# Redesigning a nanobody against deoxyuridine 5'-triphosphate nucleotidohydrolase

The target, deoxyuridine 5'-triphosphate nucleotidohydrolase: MPGNKDLRTLLKFTRLTDNAFPPVKGSDRAAGFDLKSAYDYKVPAKGKELVKTDLQIELPTGCYGRVAPRSGLAVKNFIDVGAGVIDEDYRGNVGVVLFNHSDQDFVVKKGDRIAQLICEVIFHPDLLEVENLTETKRANGGFGSTGTQ

The starting nanobody, numbered sequentially along its chain: QVQLVESGGGLVQPGGSLRLSCAASGSIFREYSMGWYRQAPGKQRELVAHISRTDITNYADSVKGRFTISRDNAKNTVYLQMNSLKPEDTAVYYCNEGSGYGGYSGGGYGDGYDSWGQGTQVTVSS

Structure prediction before any mutation:
């Protein structure tokens, strides 16, 4: 641990089987890591499939993992990602739920990039029930213009 | 949690055949992919065969043409037919299901990572 980067900034992973592919950044500043399918699948037209990566991950402290669509697949192939919230303490096989909104079956080959994983910092607030919320000054220029502006 | 019970292993001569069975219980079996994996002493567990929810199959190169994976959703069972067995096929064989979306907030399904069973021994020896 000493001499390493801040542990908060590391995404740790293991390969659960020899079929897994490491996560890959597409560029130095990409928002997420590309996730690759460990197996061949067919996502039926208007249907769904759970695509295994055979990866186990340890998210940085204070992050959850968001499994997000790849823009090309969304735009060109009508592929959406369902669920997609990985809790910080999850240690199972990272799966990708693909929805296919098109009329054509979508073929997934082993090693295909099927989603991206983004580590997102979030708060974990305690809940407090109150009778009233504080008032705010609303800047909502889409509502109620004034006659002087 | 899903329970997976492997059976059908045994001692067989080179060139022989075995059929492995994996019975699953307690979950929505038909919604998941299933796989057969093997581990020989001193080696890492490796994929043997995988079948998707829609019956798309995947095989390790070392077993292509000799092994066939299939599933029977009515019986919640996946099979591995192993033909032309070789001494290098000797291993403990495990089945596993792909429920890897578990662990999301509110997710109730296991992923099988911690659920590897005892397996079934296959020994190919003259």
């Amino acid at each position: 641990m000493p001499g390493n980067k801040d542990l908060r900034t590391l995404l740790k992973f293991t390969r659960l089987t020899d079929n897994a592919f490491p996560p890959v950044k597409g560029s130095d500043r990409a928002a997420g890591f590309d996730l690759k399918s460990a197996y061949d699948y067919k996502v039926p037209a208007k249907g769904k499939e759970l695509v295994k990566t055979d990866l186990q991950i340890e998210l940085p402290t204070g992050c959850y993992g968001r499994v997000a669509p790849r823009s090309g697949l969304a735009v060109k192939n009508f592929i959406d990602v369902g669920a997609g919230v990985i809790d910080e303490d999850y240690r199972g096989n990272v799966g990708v739920v693909l929805f296919n909104h098109s009329d054509q079956d979508f073929v997934v080959k082993k090693g295909d990039r099927i989603a991206q994983l983004i580590c997102e910092v979030i708060f974990h607030p305690d809940l407090l029930e109150v009778e009233n919320l504080t008032e705010t000054k609303r800047a909502n220029g889409g509502f109620g213009s004034t006659g002087t502006q | 949690q899903v329970q997976l019970v492997e059976s059908g292993g045994g001692l067989v001569q080179p060139g022989g055949s075995l059929r492995l069975s994996c019975a699953a219980s307690g979950s929505i079996f038909r919604e998941y992919s299933m796989g057969w994996y093997r581990q020989a002493p001193g080696k890492q567990r490796e994929l043997v065969a995988h079948i998707s929810r829609t019956d798309i199959t995947n095989y390790a190169d070392s077993v292509k043409g000799r092994f066939t994976i299939s599933r029977d959703n009515a019986k919640n069972t996946v099979y591995l037919q192993m033909n032309s067995l070789k001494p290098e096929d000797t291993a403990v064989y495990y089945c596993n299901e792909g429920s890897g979306y578990g662990g999301y907030s509110g997710g109730g399904y296991g992923d099988g990572y911690d659920s590897w069973g005892q397996g079934t021994q296959v020994t190919v020896s003259s």

All structures and outcomes here were computed, and none was measured by experiment.

1. The first mutant combined His50 to Tyr in CDR2 with Ser105 to Gly and Asp111 to Tyr in CDR3, and it ranked lower than the starting sequence. His50 had rested against the target's Tyr39, Tyr41 and Lys52, Ser105 had a backbone hydrogen bond to target Asp87, and Asp111 had touched target Gly92. The larger ring at position 50 may have crowded its neighbors, but the mutant could not be placed reliably.

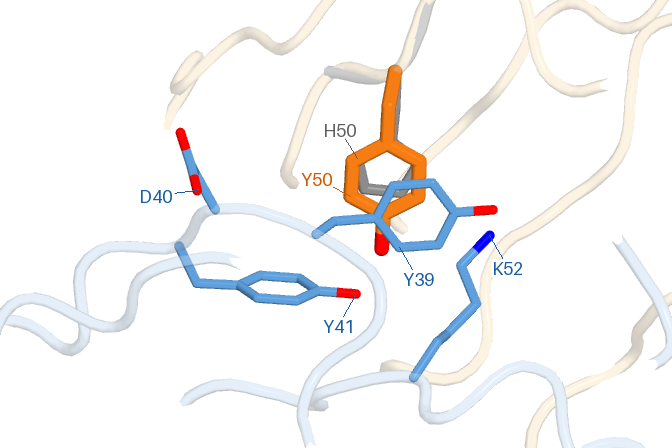
His50 to Tyr, overlaid on the parent's pose near target Tyr39, Tyr41 and Lys52, with the old side chain gray, the new one orange and the target's residues blue. Dashes in these pictures mark polar contacts in a single prediction; some don't hold up in repeat predictions, and the text doesn't count them.

2. His50 to Val with Tyr104 to Lys in CDR3 gave a poorer predicted binder, with an uncertain binding mode. Tyr104 had lain along target residues Ala83 to Ile86 and hydrogen-bonded to the backbone of target Gly95. Either lost ring could have mattered, since neither valine nor lysine offers a flat packing surface.

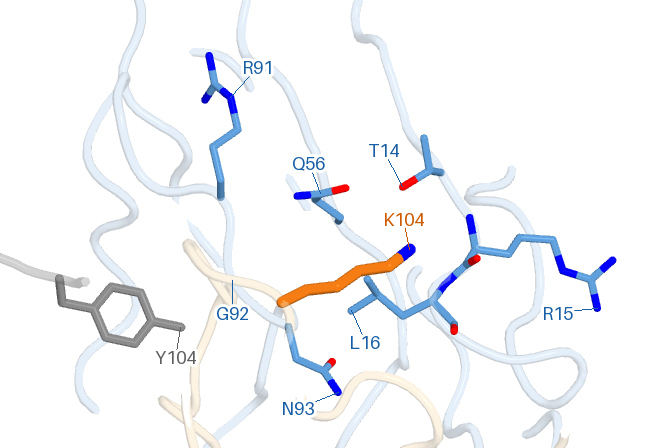
Tyr104 to Lys, overlaid on the parent's pose near target Leu16, Arg91 and Asn93.

3. Gly103 to Thr and Tyr113 to Phe, both in CDR3, were predicted to stabilize the complex. Tyr113 had contacted the target's Leu16, and phenylalanine also reached Thr17 and Asn93, perhaps settling more easily without the hydroxyl. Thr103 made no lasting contact where glycine had grazed target Asp87 and Tyr90. This mutant became the parent sequence.

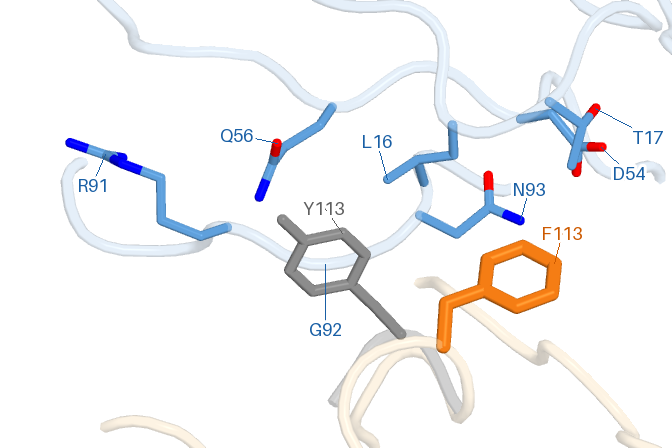
Tyr113 to Phe beside target Leu16, Thr17 and Asn93.

4. Two CDR3 replacements, Gly98 to Asp and Gly102 to Ala, were expected to reduce affinity sharply. Gly98 had only brushed the target's Lys52 and Asn93, Gly102 had no regular partner, and the mutant's orientation was unresolved. Those contacts explain little, though the loop may have needed backbone angles that favor glycine.

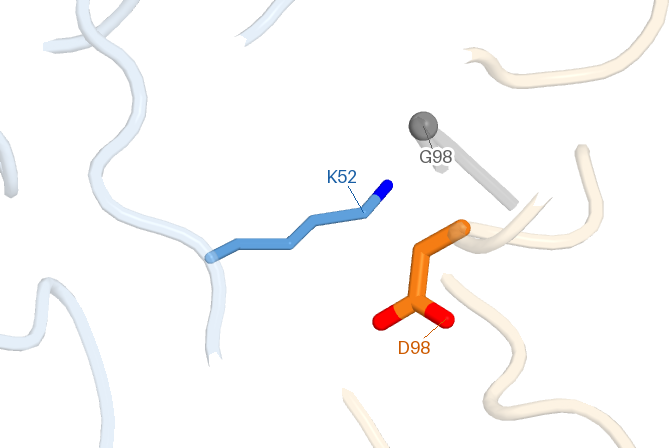
Gly98 to Asp beside target Lys52.

5. With His50 to Thr and Tyr104 to Arg, the nanobody ranked far lower and had no dependable placement. In this parent Tyr104 only skimmed target Asp87, while His50 still leaned on target Tyr39 and Tyr41. The short threonine plausibly left that aromatic patch uncovered, although the arginine may also have hurt.

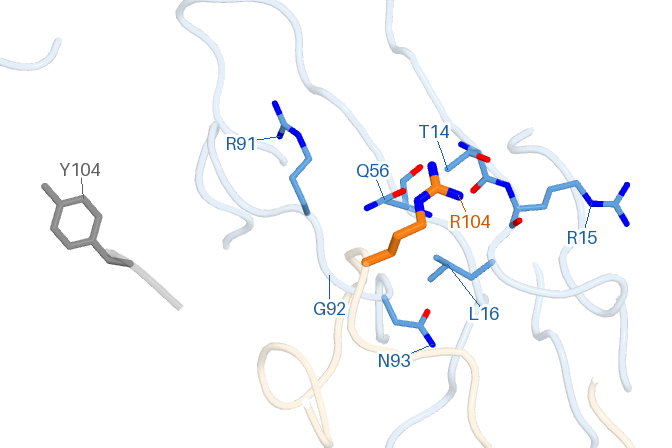
Tyr104 to Arg, overlaid on the parent's pose near target Leu16, Arg91 and Asn93.

6. Thr54 to Val in CDR2, together with Asp111 to Gln, was predicted to destabilize the complex greatly. Thr54 had touched the target's Pro44 and hydrogen-bonded to its Lys42 backbone, and Asp111 had met target Asn93. No trustworthy pose emerged, but valine has threonine's shape without the hydroxyl, so a lost hydrogen bond was one possible cause.

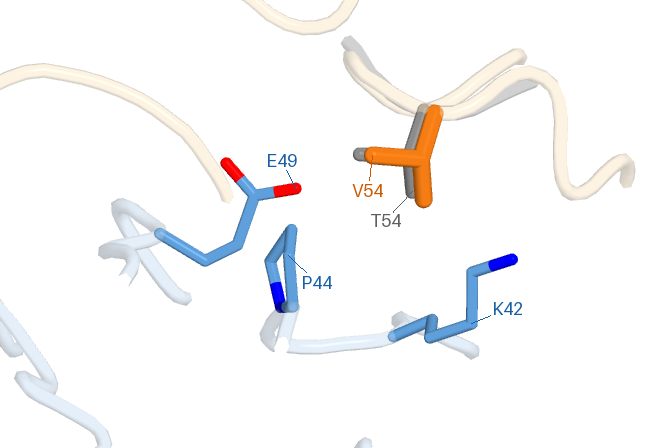
Thr54 to Val, overlaid on the parent's pose near target Lys42 and Pro44.

7. Thr54 to Ser, plus Tyr101 to Leu and Phe113 to Ala in CDR3, made a poorer predicted binder. Serine kept the bond to target Lys42 but lost Pro44, and alanine gave up phenylalanine's contacts. Leu101 lightly touched target Leu50 and Val97, among others, where tyrosine had no steady partner. The nanobody shifted, gaining contacts through Tyr32 and Gly102 but breaking its Arg53 salt bridge to target Glu49. The losses apparently outweighed the gains.

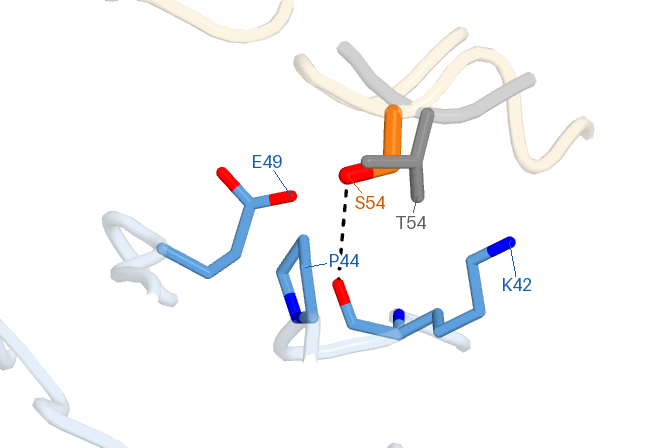
Thr54 to Ser beside target Lys42, Pro44 and Glu49.

8. A much lower ranking followed His50 to Asn and Asn58 to Trp, both in CDR2. Asn58 had sat against the target's Tyr39 and Asp40, hydrogen-bonding to the Asp40 backbone. Bulky tryptophan was unlikely to reproduce that bond, and His50's ring was gone too, although the model was too uncertain to show the new contacts.

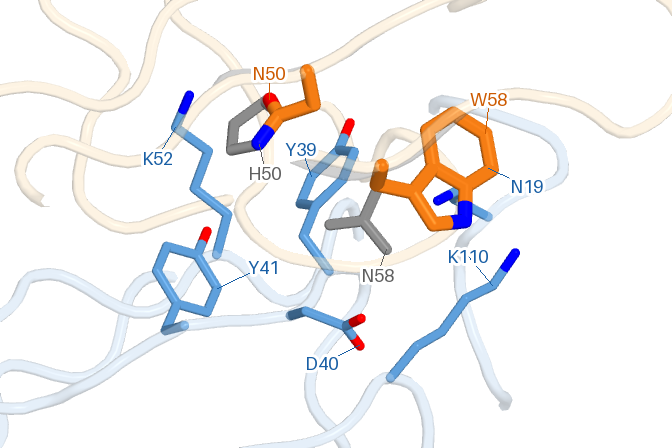
Asn58 to Trp and His50 to Asn, overlaid on the parent's pose near target Tyr39, Asp40 and Tyr41.

9. Arg53 to Gly and Thr57 to Asn, again in CDR2, were expected to reduce affinity severely, and left the binding mode in doubt. Arg53 had formed a salt bridge with target Glu49 and a hydrogen bond to the backbone of target Lys48, despite that lysine's like charge. Removing this side chain probably cost more than changing Thr57, which hardly reached target Asp40.

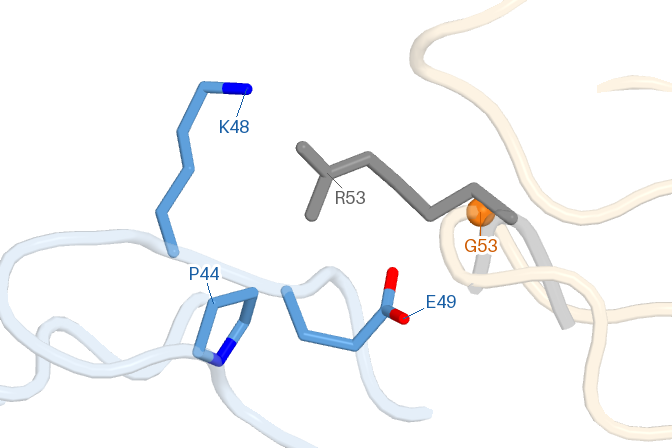
Arg53 to Gly beside target Lys48 and Glu49.

10. The mutant carrying His50 to Val, Thr57 to Tyr and Tyr101 to Phe was a far poorer predicted binder, with no credible docking position. Thr57 and Tyr101 had contributed little direct contact, so suspicion fell on the loss of His50's packing against the two target tyrosines.

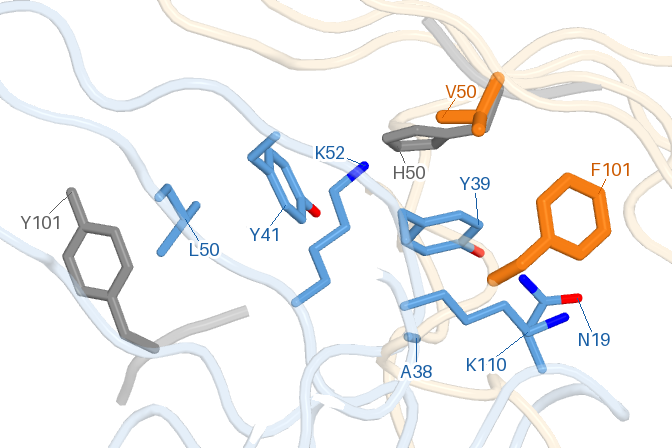
His50 to Val and Tyr101 to Phe, overlaid on the parent's pose near target Tyr39, Tyr41 and Leu50.

11. Asn58 to Asp and Ser105 to Pro were predicted to destabilize the complex heavily. No firm pose was found, but aspartate would lack the amide that can donate a hydrogen bond and would bring negative charge next to target Asp40. Proline may also have constrained CDR3 where serine had grazed target Asp87.

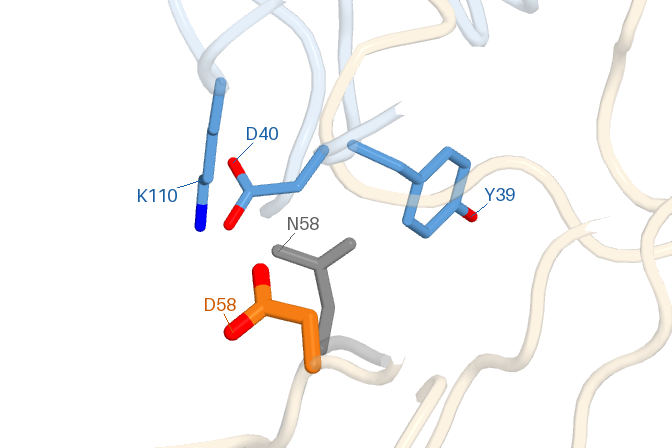
Asn58 to Asp, overlaid on the parent's pose near target Tyr39 and Asp40.

12. Ser99 to Arg and Ser105 to Leu, both in CDR3, were expected to enhance affinity. Arg99 kept only one of serine's faint contacts, with target Leu50, and Leu105 had no steady partner. The gain may have come from a shift in pose, which brought the nanobody's Tyr101 onto target Ala83 and gave framework Leu47 a backbone hydrogen bond to target Asp18, though acidic framework Glu46 also approached that aspartate. Both replacements entered the parent sequence.

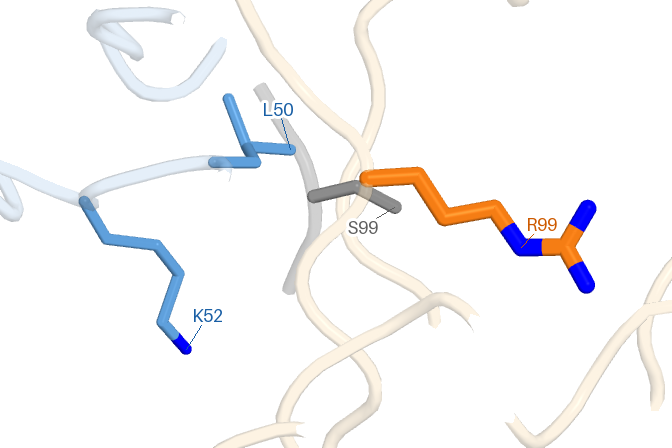
Ser99 to Arg beside target Leu50 and Lys52.

13. Ser33 to Phe in CDR1, Ile56 to Leu in CDR2 and Gly112 to Asn in CDR3 together ranked far lower, with no settled pose. Ile56 had covered the target's Asp40, Tyr41 and Lys42, Ser33 had lain close to its Tyr41 and Lys52, and Gly112 had a backbone bond to its Tyr90. Added bulk or altered branching could have disturbed any of these sites.

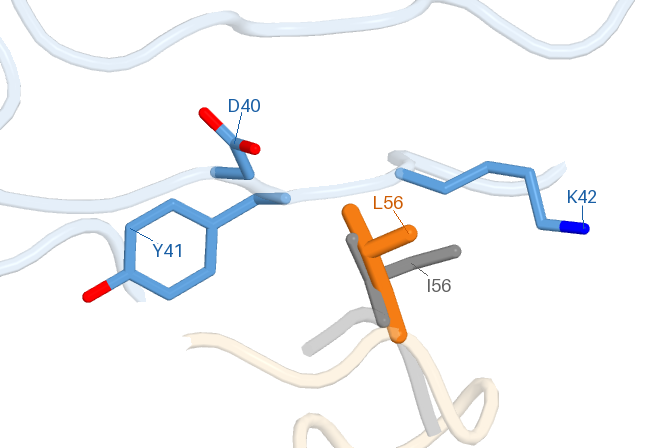
Ile56 to Leu beside target Asp40, Tyr41 and Lys42.

14. Within CDR3, Gly100 to Ser and Tyr109 to Gln were predicted to destabilize the complex. Serine lost glycine's light contacts with target Leu50 and Gly95, while Gln109 gained only a faint one with target Asp89. The nanobody moved, and its framework Tyr37 let go of target Thr17 and Tyr39, a likely cost of the new pose.

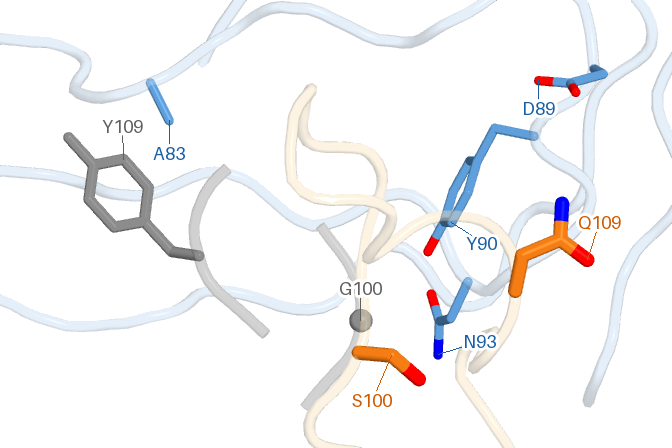
Gly100 to Ser and Tyr109 to Gln near target Asp89, Tyr90 and Asn93.

15. Tyr32 to Glu in CDR1 with Gly102 to Tyr produced a much poorer predicted binder that could not be positioned with confidence. Tyr32 had rested on target Leu50, a greasy partner ill suited to glutamate. Gly102 had shared a backbone hydrogen bond with target Asp87, and so close an approach may have left no room for a ring.

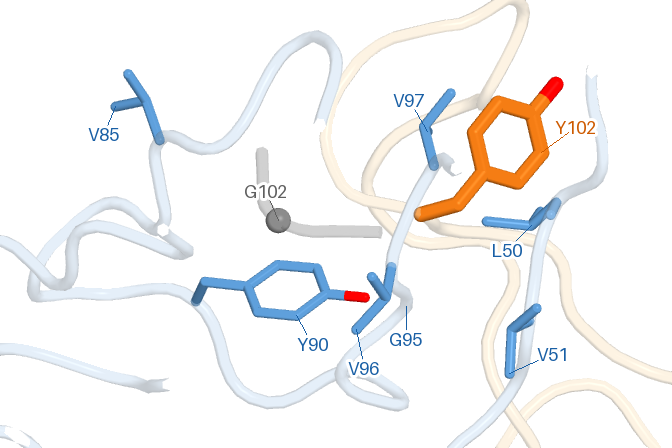
Gly102 to Tyr, overlaid on the parent's pose near target Leu50, Val85 and Tyr90.

16. Arg30 to Ser in CDR1 and Leu105 to Ser, a return to the original residue, ranked higher. Position 30 had no steady contact before or after, and Ser105 merely grazed target Asp87. The nanobody's Phe113 gained packing on target Tyr90, but Leu47 and Tyr101 lost interactions, so the contacts gave no clear explanation. This became the parent sequence.

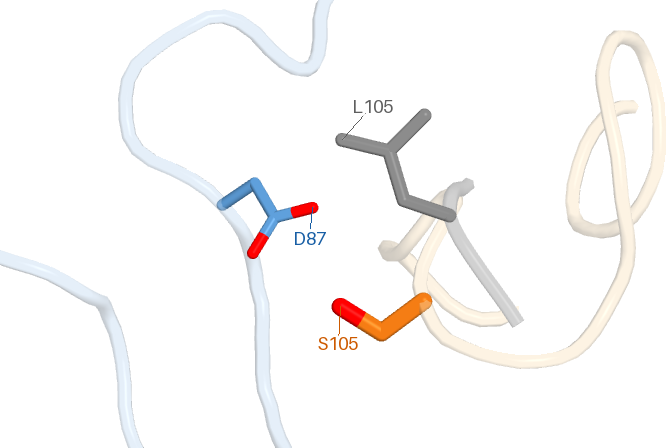
Leu105 to Ser near target Asp87, with the old binder overlaid on the new pose.

17. Gly98 to Gln, Tyr101 to Thr and Phe113 to Val, all in CDR3, were predicted to stabilize the complex and were kept. Gln98 lay against target Lys52, which glycine had only brushed. Thr101 exchanged tyrosine's scattered light contacts for packing on target Leu50 and a backbone hydrogen bond with target Gly95, while Val113 lost most of phenylalanine's hold on target Tyr90 and Gly92. The nanobody's Gly100 and Tyr104 gained contacts, whereas Thr54, Asn96 and Gly112 lost hydrogen bonds. The three replacements together may have let the loop seat more closely.

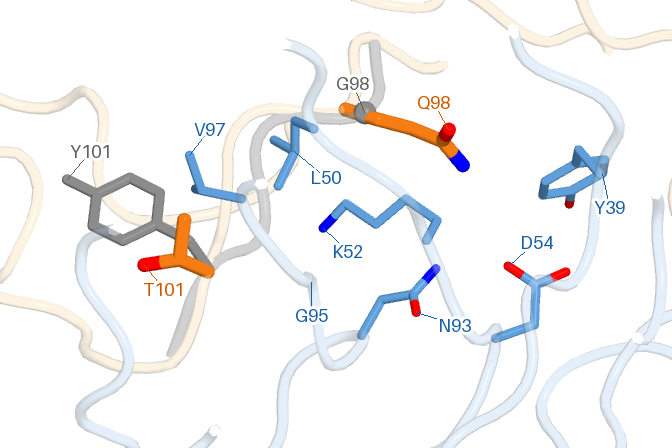
Tyr101 to Thr and Gly98 to Gln beside target Leu50, Lys52 and Gly95.

That last mutant was the best overall, ranking far higher than the start with a confidently predicted interface. It carried Arg30 to Ser, Gly98 to Gln, Ser99 to Arg, Tyr101 to Thr, Gly103 to Thr and Tyr113 to Val.

The final sequence: QVQLVESGGGLVQPGGSLRLSCAASGSIFSEYSMGWYRQAPGKQRELVAHISRTDITNYADSVKGRFTISRDNAKNTVYLQMNSLKPEDTAVYYCNEQRGTGTYSGGGYGDGVDSWGQGTQVTVSS

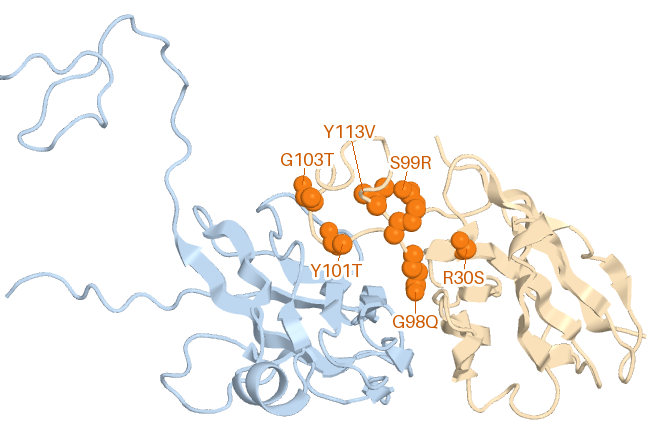
The final complex, with the target pale blue, the nanobody pale orange and the side chains that differ from the start as orange spheres.

Against this target, the predictions favored keeping the original grip on the target stretch from Tyr39 to Pro44. The nanobody supplied framework Tyr37 and Leu47, a histidine ring at 50, small hydroxyl residues at 52 and 54, a branched hydrophobe at 56 and a hydrogen-bonding amide at 58. Its Glu31 paired with target Lys48, while Arg53 reached that lysine's backbone and target Glu49.

In CDR3, the predictions favored a close fit with many backbone bonds. Gln98, the Gly100 backbone and an acidic Asp114 surrounded target Lys52. A compact Thr101 met target Leu50 and Gly95, Gly102 and Thr103 hydrogen-bonded to target Asp87, and the Tyr104 ring covered target Asp89 and Tyr90 while bonding to the Arg91 backbone.

The changes to avoid, as predicted, were replacing His50 or Asn58, removing Arg53, adding side chains at Gly100 or Gly102, and putting a positive charge at 104. Because every mutant combined replacements, these preferences remain inferences about the individual positions.